# Mutations in a nanobody modelled against Burkholderia FlhD

The nanobody covered a largely helical surface of the flagellar transcriptional regulator FlhD from Burkholderia, where hydrophobic side chains lay among charged ones, bordered by loops. All structures and binding effects described here came from computation rather than measurement.

Target sequence: MMEQGDICRALEALDPAYLELMQQMLKIDCDVAARELGISNEIASLIIALKPAELEALVERLTQARPDAPVPSP

Starting nanobody: QLQLVESGGGLVQPGGSLRLSCEASGSVSGIGIMAWYRQAPGKQRELVAWISRRGTPGYADSVKGRFTISRDNAKNTVYLQMNSLRPEDTAIYYCAALQRAGGVYVLHWGKGTPVTVSS

In silico complex, binder last:
Amino acid sequence: MMEQGDICRALEALDPAYLELMQQMLKIDCDVAARELGISNEIASLIIALKPAELEALVERLTQARPDAPVPSP
Amino acid sequence: QLQLVESGGGLVQPGGSLRLSCEASGSVSGIGIMAWYRQAPGKQRELVAWISRRGTPGYADSVKGRFTISRDNAKNTVYLQMNSLRPEDTAIYYCAALQRAGGVYVLHWGKGTPVTVSS
């Protein structure tokens, strides 16, 4: 079973807006979204379980690497 | 480089229908997931529907059975057919596209198209 720290390192290569989209898709329909995203159900469950503060912190770190990314935040 | 332009929003009475379109242009290679989001005044942006490159869709519970997402990969265009519209569907609707270019994934956003459902 992957620890949360290991999953965070794997996700650091992703665009923060993509990470947010992944979580939202998985919450809608985990099995279908995981298949279309090309990730295991174990990884999908870890992404769903990220709390808003954890997701926001990861997104903030990744946004510093992509300052011109078009991310409309409410 | 990649641009998304939404169209088809407007004012409609409850029970009416609208069809939103979003065309991707510019550097369009590598587009995968396309999606529609909406943001109502005073609320957080929410994912409404998504569709994979091969046409597999997903829908938020609030719109299932009323909205249909579809795409035309040859035109790099995604559509949202909205039927049986209700006042709570009032929002700015944003198109989003996930693109993989140069080994990097980026989620691109359109400028939004307003939809108002009112008597």

Residues are numbered sequentially along each chain, not by an antibody scheme. Initially, the binder's Ile33, Tyr37 and Leu47 covered the helix around target Leu21 and Met25, while CDR2 met target Glu36 and CDR3 lay against target Tyr18. Each mutant was made from, and compared with, the best design so far, called the incumbent.

## Ala101 to Leu, Val104 to Tyr and Tyr105 to Asn

This mutant was predicted to come out ahead of the starting design, and became the incumbent. Asn105 still rested on target Tyr18 but added hydrogen bonds to target Asp15. Tyr104 reached target Pro70, whereas valine had only grazed target Arg66, and position 101 had no steady partner before or after. The new contacts may have outweighed a lost hydrogen bond from Tyr37 to target Gln24, though no mutation could be credited individually.

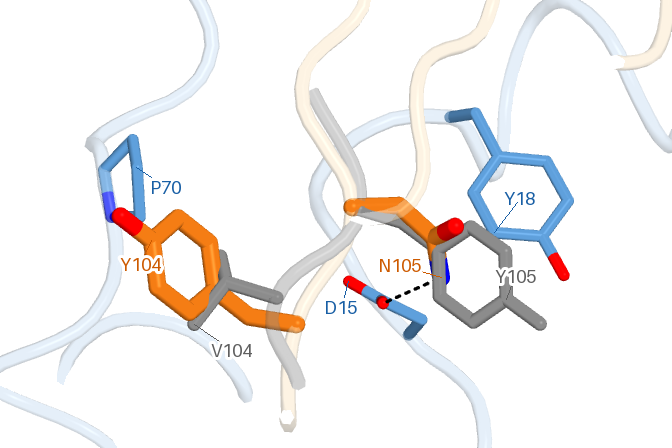
Tyr105 to Asn and Val104 to Tyr near target Asp15, Tyr18 and Pro70, overlaid with old side chains gray, new ones orange and target residues blue. The close-ups each come from a single predicted structure, whose polar contacts are dashed; the text goes by what most predictions agree on, which may be fewer bonds.

## Leu98 to Gly

With Leu98 mutated to Gly, predicted binding went up, and the mutation was carried forward. This CDR3 leucine had pressed against target Tyr18, which glycine scarcely reached. The binder shifted, bringing Ile33 onto target Leu21 and Arg54 against target Glu36. Removing bulk probably let it settle more favorably.

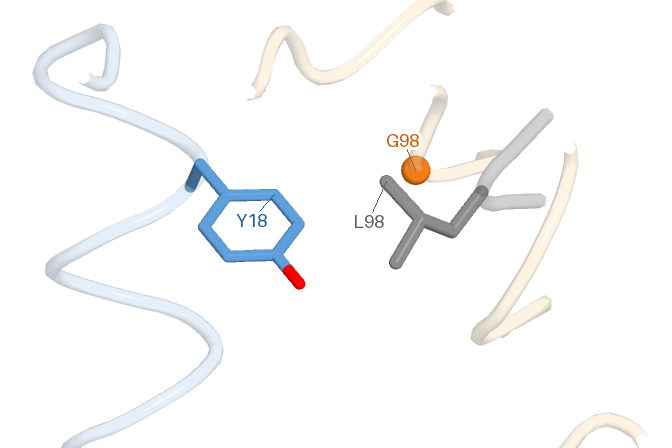
Leu98 to Gly beside target Tyr18.

## Ile33 to Arg

Mutating Ile33 to Arg worsened computed affinity. In CDR1, isoleucine had covered target Leu21 and Met25. Arginine kept Met25, reached target Leu37 and hydrogen-bonded to target Tyr18 and the Glu36 backbone, but left Leu21. Those bonds apparently did not repay placing a charge on a hydrophobic patch.

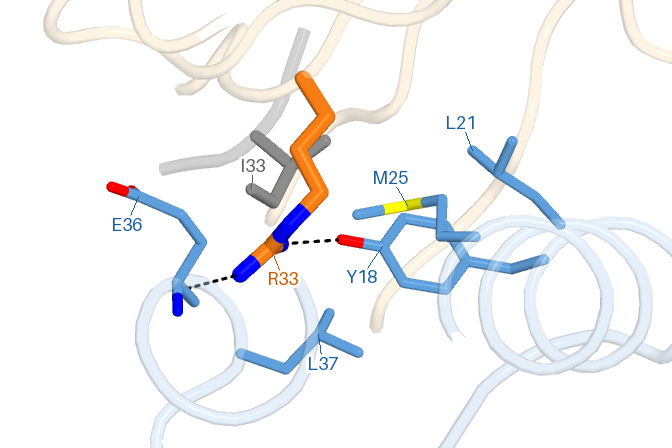
Ile33 to Arg among target Tyr18, Leu21, Met25, Glu36 and Leu37.

## Leu107 to Ile

Swapped into the incumbent, Leu107 to Ile did not appreciably alter modelled binding and was not retained. Isoleucine lost target Tyr18 but preserved the backbone hydrogen bond to target Asp15 and the packing against target Ala17 and Leu21, which seemed sufficient.

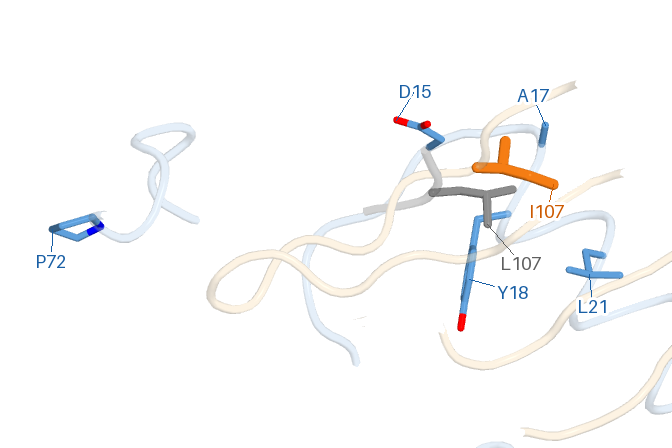
Leu107 to Ile near target Asp15, Ala17, Tyr18 and Leu21.

## Ser52 to Thr, Arg54 to Ser and Tyr104 to Val

These mutations were predicted to render the binder far less potent at binding FlhD. Target Glu36 lost hydrogen bonds from binder positions 52 and 56, and its salt bridge with Arg54 gave way to a hydrogen bond from Ser54. Val104 covered less of the target's loops than tyrosine had. Either region could have contributed.

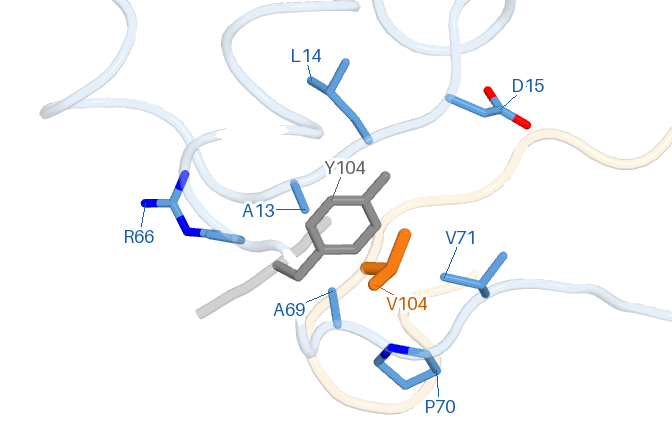
Tyr104 to Val among target Ala13, Leu14, Asp15, Arg66, Ala69 and Pro70.

## Trp50 to Met

The binder bearing Trp50 to Met greatly underperformed the incumbent in the predictions. The broad indole had spanned target Met25, Val32, Ala33 and Glu36, whereas methionine lay against target Met25, Ile28 and Asp29. The binder moved, and its Ser52 and Arg54 lost their bonds to Glu36, suggesting that the rigid ring had positioned CDR2.

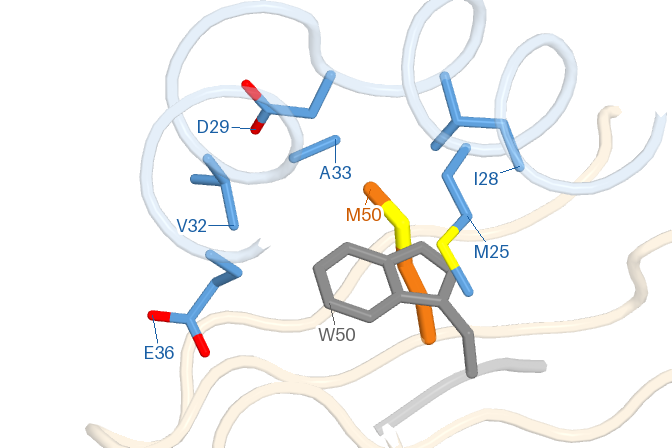
Trp50 to Met with target Met25, Ile28, Asp29, Val32, Ala33 and Glu36.

## Ser52 to Asn, Arg54 to Tyr and Gly103 to Tyr

If tested, this mutant would be expected to fall far behind the incumbent. Asn52 still hydrogen-bonded to target Glu36, but Tyr54 found no steady partner, and Trp50 and Thr56 both lost that glutamate. In CDR3, Tyr103 gave up glycine's backbone hydrogen bond with target Ala13, perhaps because the loop needed glycine's flexibility.

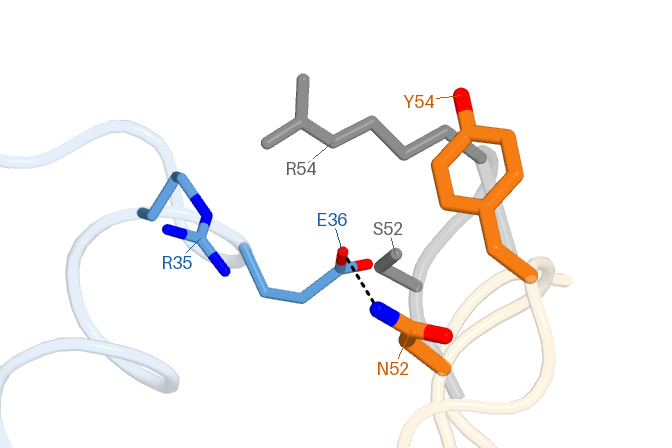
Ser52 to Asn and Arg54 to Tyr beside target Arg35 and Glu36.

## His108 to Tyr

With His108 mutated to Tyr, predicted binding stayed put, and the incumbent stood. Both rings merely brushed target Pro72, as befits a peripheral position. An added contact between binder Leu47 and target Ile28 brought no evident benefit.

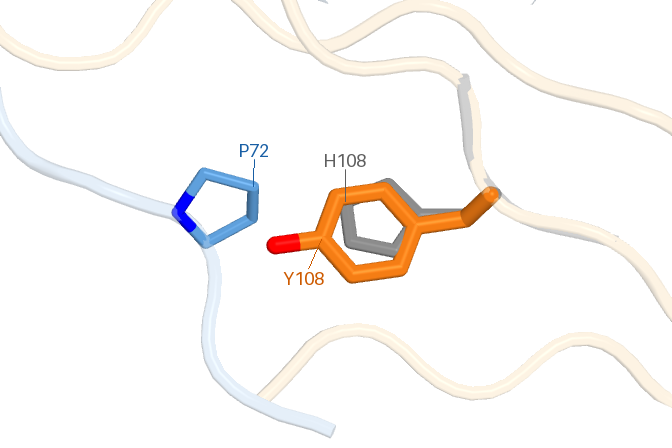
His108 to Tyr, overlaid beside target Pro72.

## Trp50 to Met, Val106 to Asn and Leu107 to Met

Computed affinity worsened sharply with these mutations. Met50 again moved toward target Ile28 and Asp29 as the binder shifted. Asn106 surrendered valine's packing against target Asp15 and Pro72, and Met107 lost the backbone bond to Asp15. Because Trp50 to Met had been so costly alone, the effect of its companions remained uncertain.

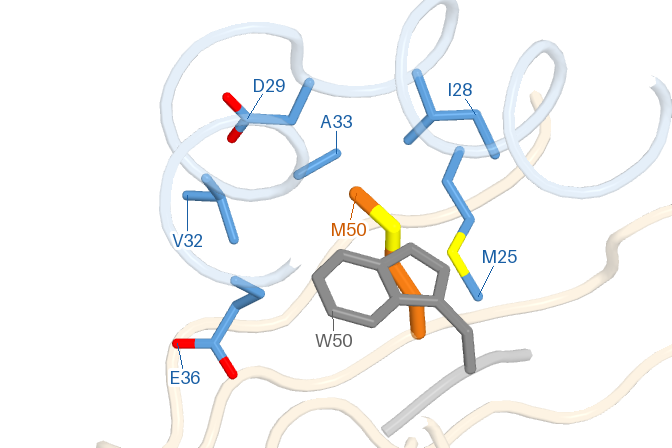
Trp50 to Met in the triple mutant, near target Met25, Ile28, Asp29 and Glu36.

## His108 to Phe

Introduced into the incumbent, His108 to Phe left modelled binding essentially unaltered and was set aside. Phenylalanine made no lasting target contact, and histidine had hardly reached target Pro72, so there was presumably little to lose.

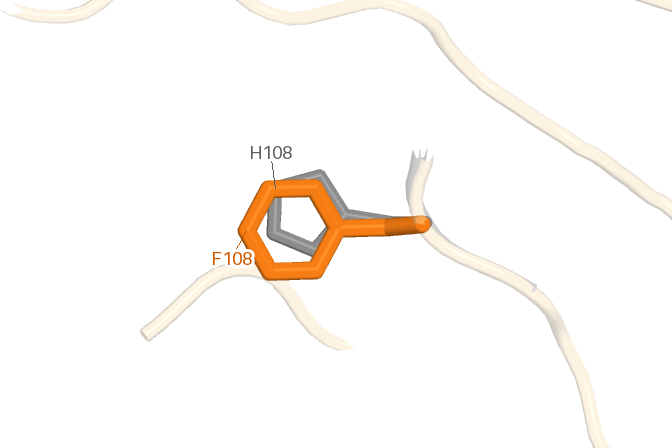
His108 to Phe, overlaid, with no target residue near enough to draw.

## Gly98 to Tyr

Gly98 to Tyr was predicted to make the nanobody a far weaker binder. No reliable bound arrangement emerged, so the new contacts could not be read. A large ring plausibly did not fit where glycine had lain close to target Tyr18.

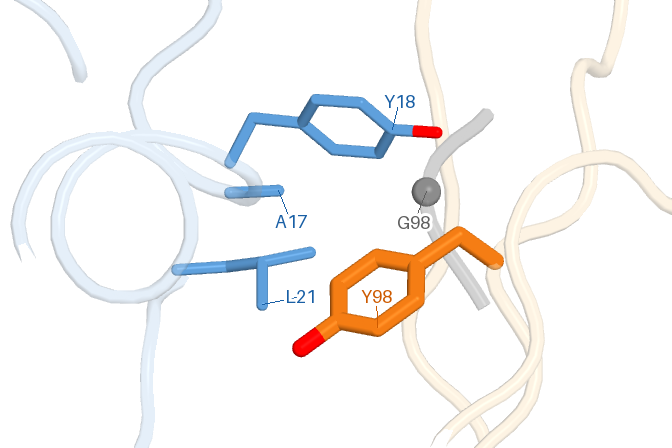
Gly98 to Tyr near target Ala17, Tyr18 and Leu21.

## Ile33 to Arg, Arg54 to Asn and Tyr104 to Ser

The binder bearing these mutations fell far short of the incumbent in predicted binding. In a shifted pose, Arg33 left target Leu21 and formed hydrogen bonds extending to target Ser73 and Pro74. Ser52 and Asn54 largely disengaged from target Glu36, and Ser104 kept only target Ala13 from tyrosine's broad footprint. The added polar bonds evidently did not compensate.

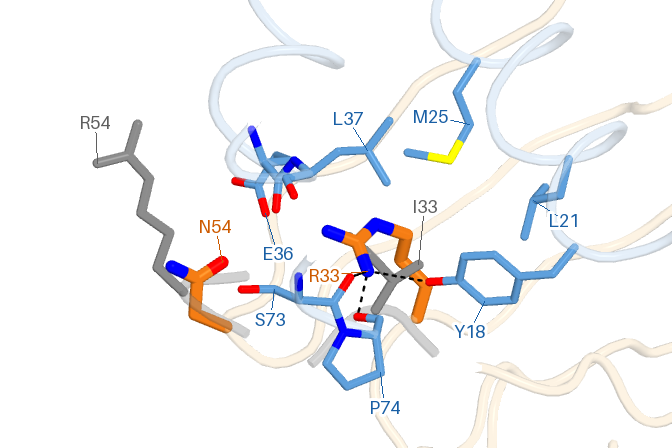
Ile33 to Arg and Arg54 to Asn with target Tyr18, Leu21, Glu36, Ser73 and Pro74.

## Ser52 to Arg, Leu107 to Arg and His108 to Ile

This mutant was expected to finish far behind the incumbent. It could not be placed on FlhD with confidence, leaving no contacts to explain the result. Arginine may have been too large to replace serine beside target Glu36, or too polar to replace leucine against target Ala17 and Leu21.

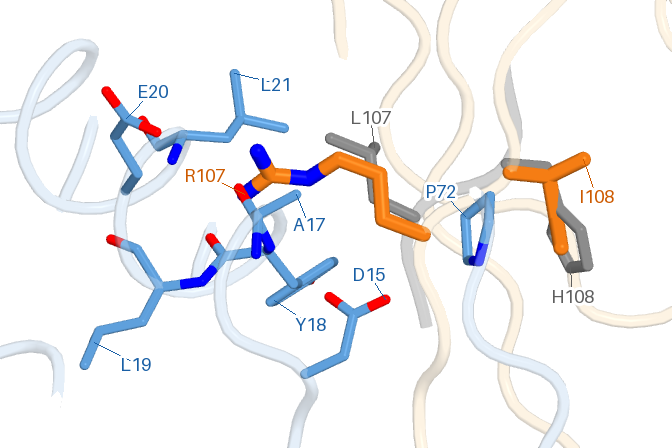
Leu107 to Arg and His108 to Ile, laid onto the incumbent's pose near target Asp15, Ala17, Leu21 and Pro72.

## Ser52 to Thr, Gly98 to Val and Tyr104 to Gly

With these mutations, predicted binding went down steeply. Thr52 lacked serine's hydrogen bond to target Glu36, Val98 put bulk back against target Tyr18, and Gly104 lost tyrosine's hold on the target's loops. The binder also shifted, and the cost could not be apportioned.

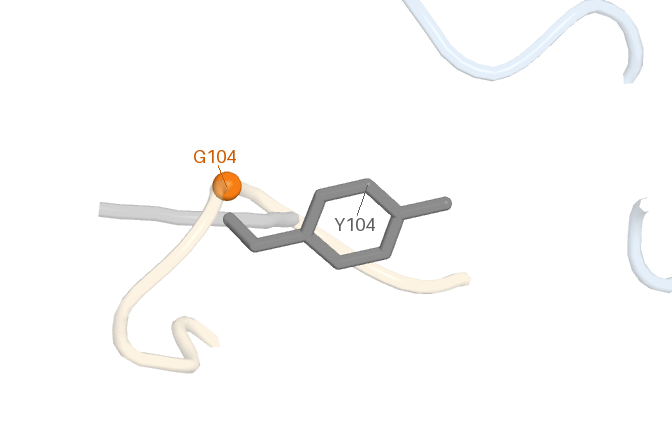
Tyr104 to Gly, overlaid, with no target residue close enough to show.

## Ile33 to Trp, Ser52 to His and Thr56 to Asn

Computed affinity was much worse for this combination. Trp33 and His52 both hydrogen-bonded to target Glu36, but Asn56 left it for target Ile28. The binder's Trp50 slid from target Met25 and Val32 toward Leu21, suggesting that larger neighbors had displaced it.

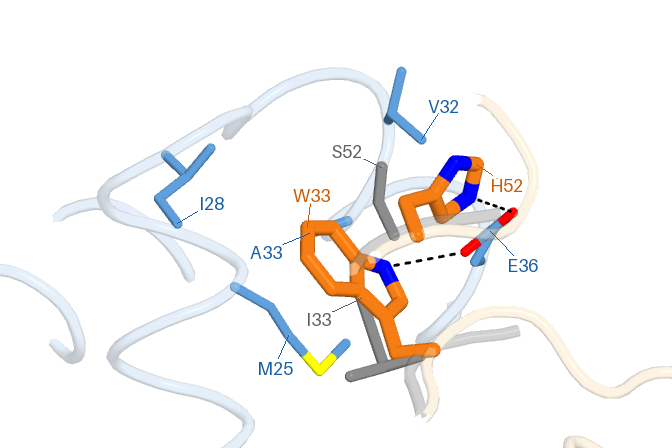
Ile33 to Trp and Ser52 to His, overlaid near target Met25, Ile28, Val32 and Glu36.

## Ser52 to Gly, Gly103 to Asp and Asn105 to Glu

Placed in the incumbent, these mutations impaired modelled binding. Gly52 had no hydroxyl for target Glu36, and both Asp103 and Glu105 lost backbone bonds with target Ala13. Target Glu12 lost its hydrogen bond from Asn105 and its salt bridge with binder Arg100. The new carboxylates were probably ill suited to an already acidic target loop.

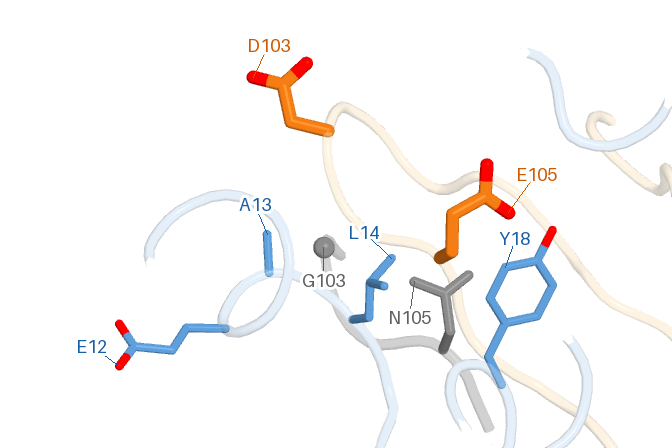
Asn105 to Glu and Gly103 to Asp near target Glu12, Ala13, Leu14 and Tyr18.

## Trp50 to Met, Val106 to His and Leu107 to Met

These mutations were predicted to leave binding far less potent. Met50 drifted toward target Leu21, Gln24 and Ile28, and Ser52 lost its bond to target Glu36. His106 abandoned target Asp15 and Pro72, while Met107 kept leucine's packing without its backbone bond. Removing tryptophan may alone have sufficed for the decline.

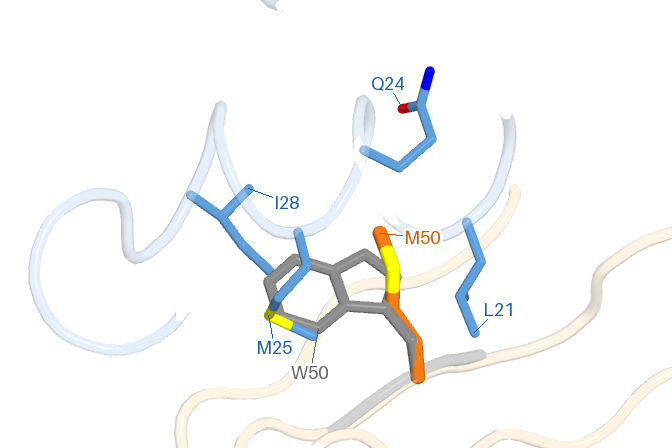
Trp50 to Met, overlaid with target Leu21, Gln24, Met25 and Ile28.

## Arg54 to Asn

The binder bearing Arg54 to Asn performed like the incumbent in the predictions and did not replace it. The salt bridge with target Glu36 disappeared, but so did the close approach to positively charged target Arg35. Attraction and repulsion may have roughly cancelled.

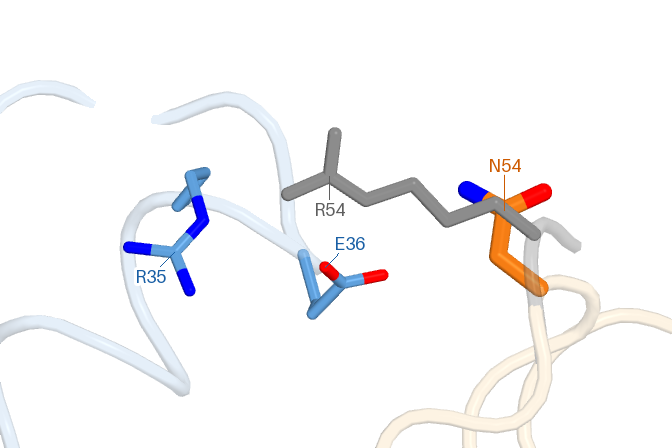
Arg54 to Asn beside target Arg35 and Glu36.

## Ser52 to Thr

If tested alone, Ser52 to Thr would be expected to come out behind the incumbent. Threonine still touched target Glu36 but no longer hydrogen-bonded to it, and binder Trp50 lost target Ala33 and Glu36. The extra methyl group probably misdirected the hydroxyl and disturbed its neighbors.

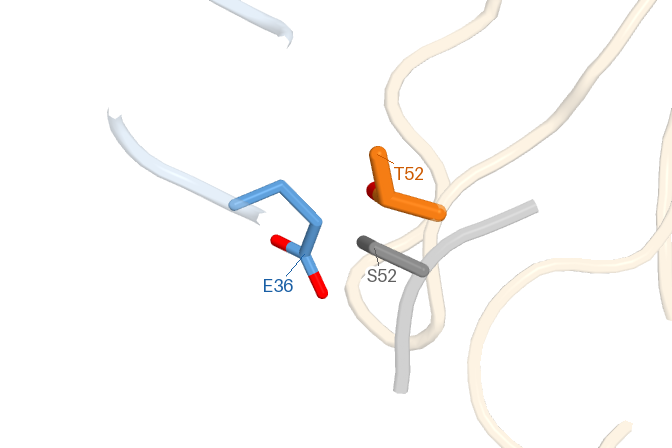
Ser52 to Thr beside target Glu36.

## The resulting design and the preferences of FlhD

The best design combined Leu98 to Gly, Ala101 to Leu, Val104 to Tyr and Tyr105 to Asn. Its predicted binding ranked far above that of the start, with moderate confidence in the modelled interface.

Final sequence: QLQLVESGGGLVQPGGSLRLSCEASGSVSGIGIMAWYRQAPGKQRELVAWISRRGTPGYADSVKGRFTISRDNAKNTVYLQMNSLRPEDTAIYYCAAGQRLGGYNVLHWGKGTPVTVSS

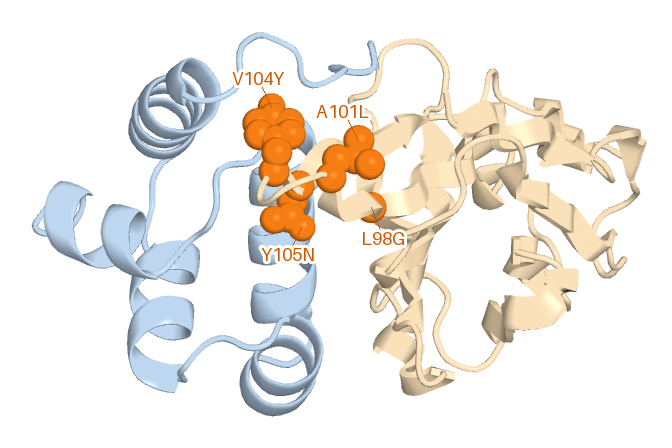
The whole final complex, with the target pale blue, the binder pale orange and side chains differing from the start as orange spheres.

On the target's helices, the predictions favored hydrophobic cover: the binder's Ile33 over target Leu21 and Met25, Trp50 spanning target Met25 to Glu36, and leucine or isoleucine at binder position 107. They also favored the small hydroxyl donors Ser52 and Thr56 beside target Glu36, although Thr56 was never varied alone. Along the target's loops, the preferred CDR3 offered backbone hydrogen bonds from Gly103, Asn105 and Leu107, with packing from Tyr104 and Val106, a preference drawn mostly from combined mutations.

Asparagine at binder position 54 and other aromatic rings at 108 were tolerated without predicted gain. The predictions disfavored bulk at 98, where glycine did best, as well as arginine at 33, methionine at 50, threonine at 52 and, less certainly, acidic residues facing target Glu12 and Asp15.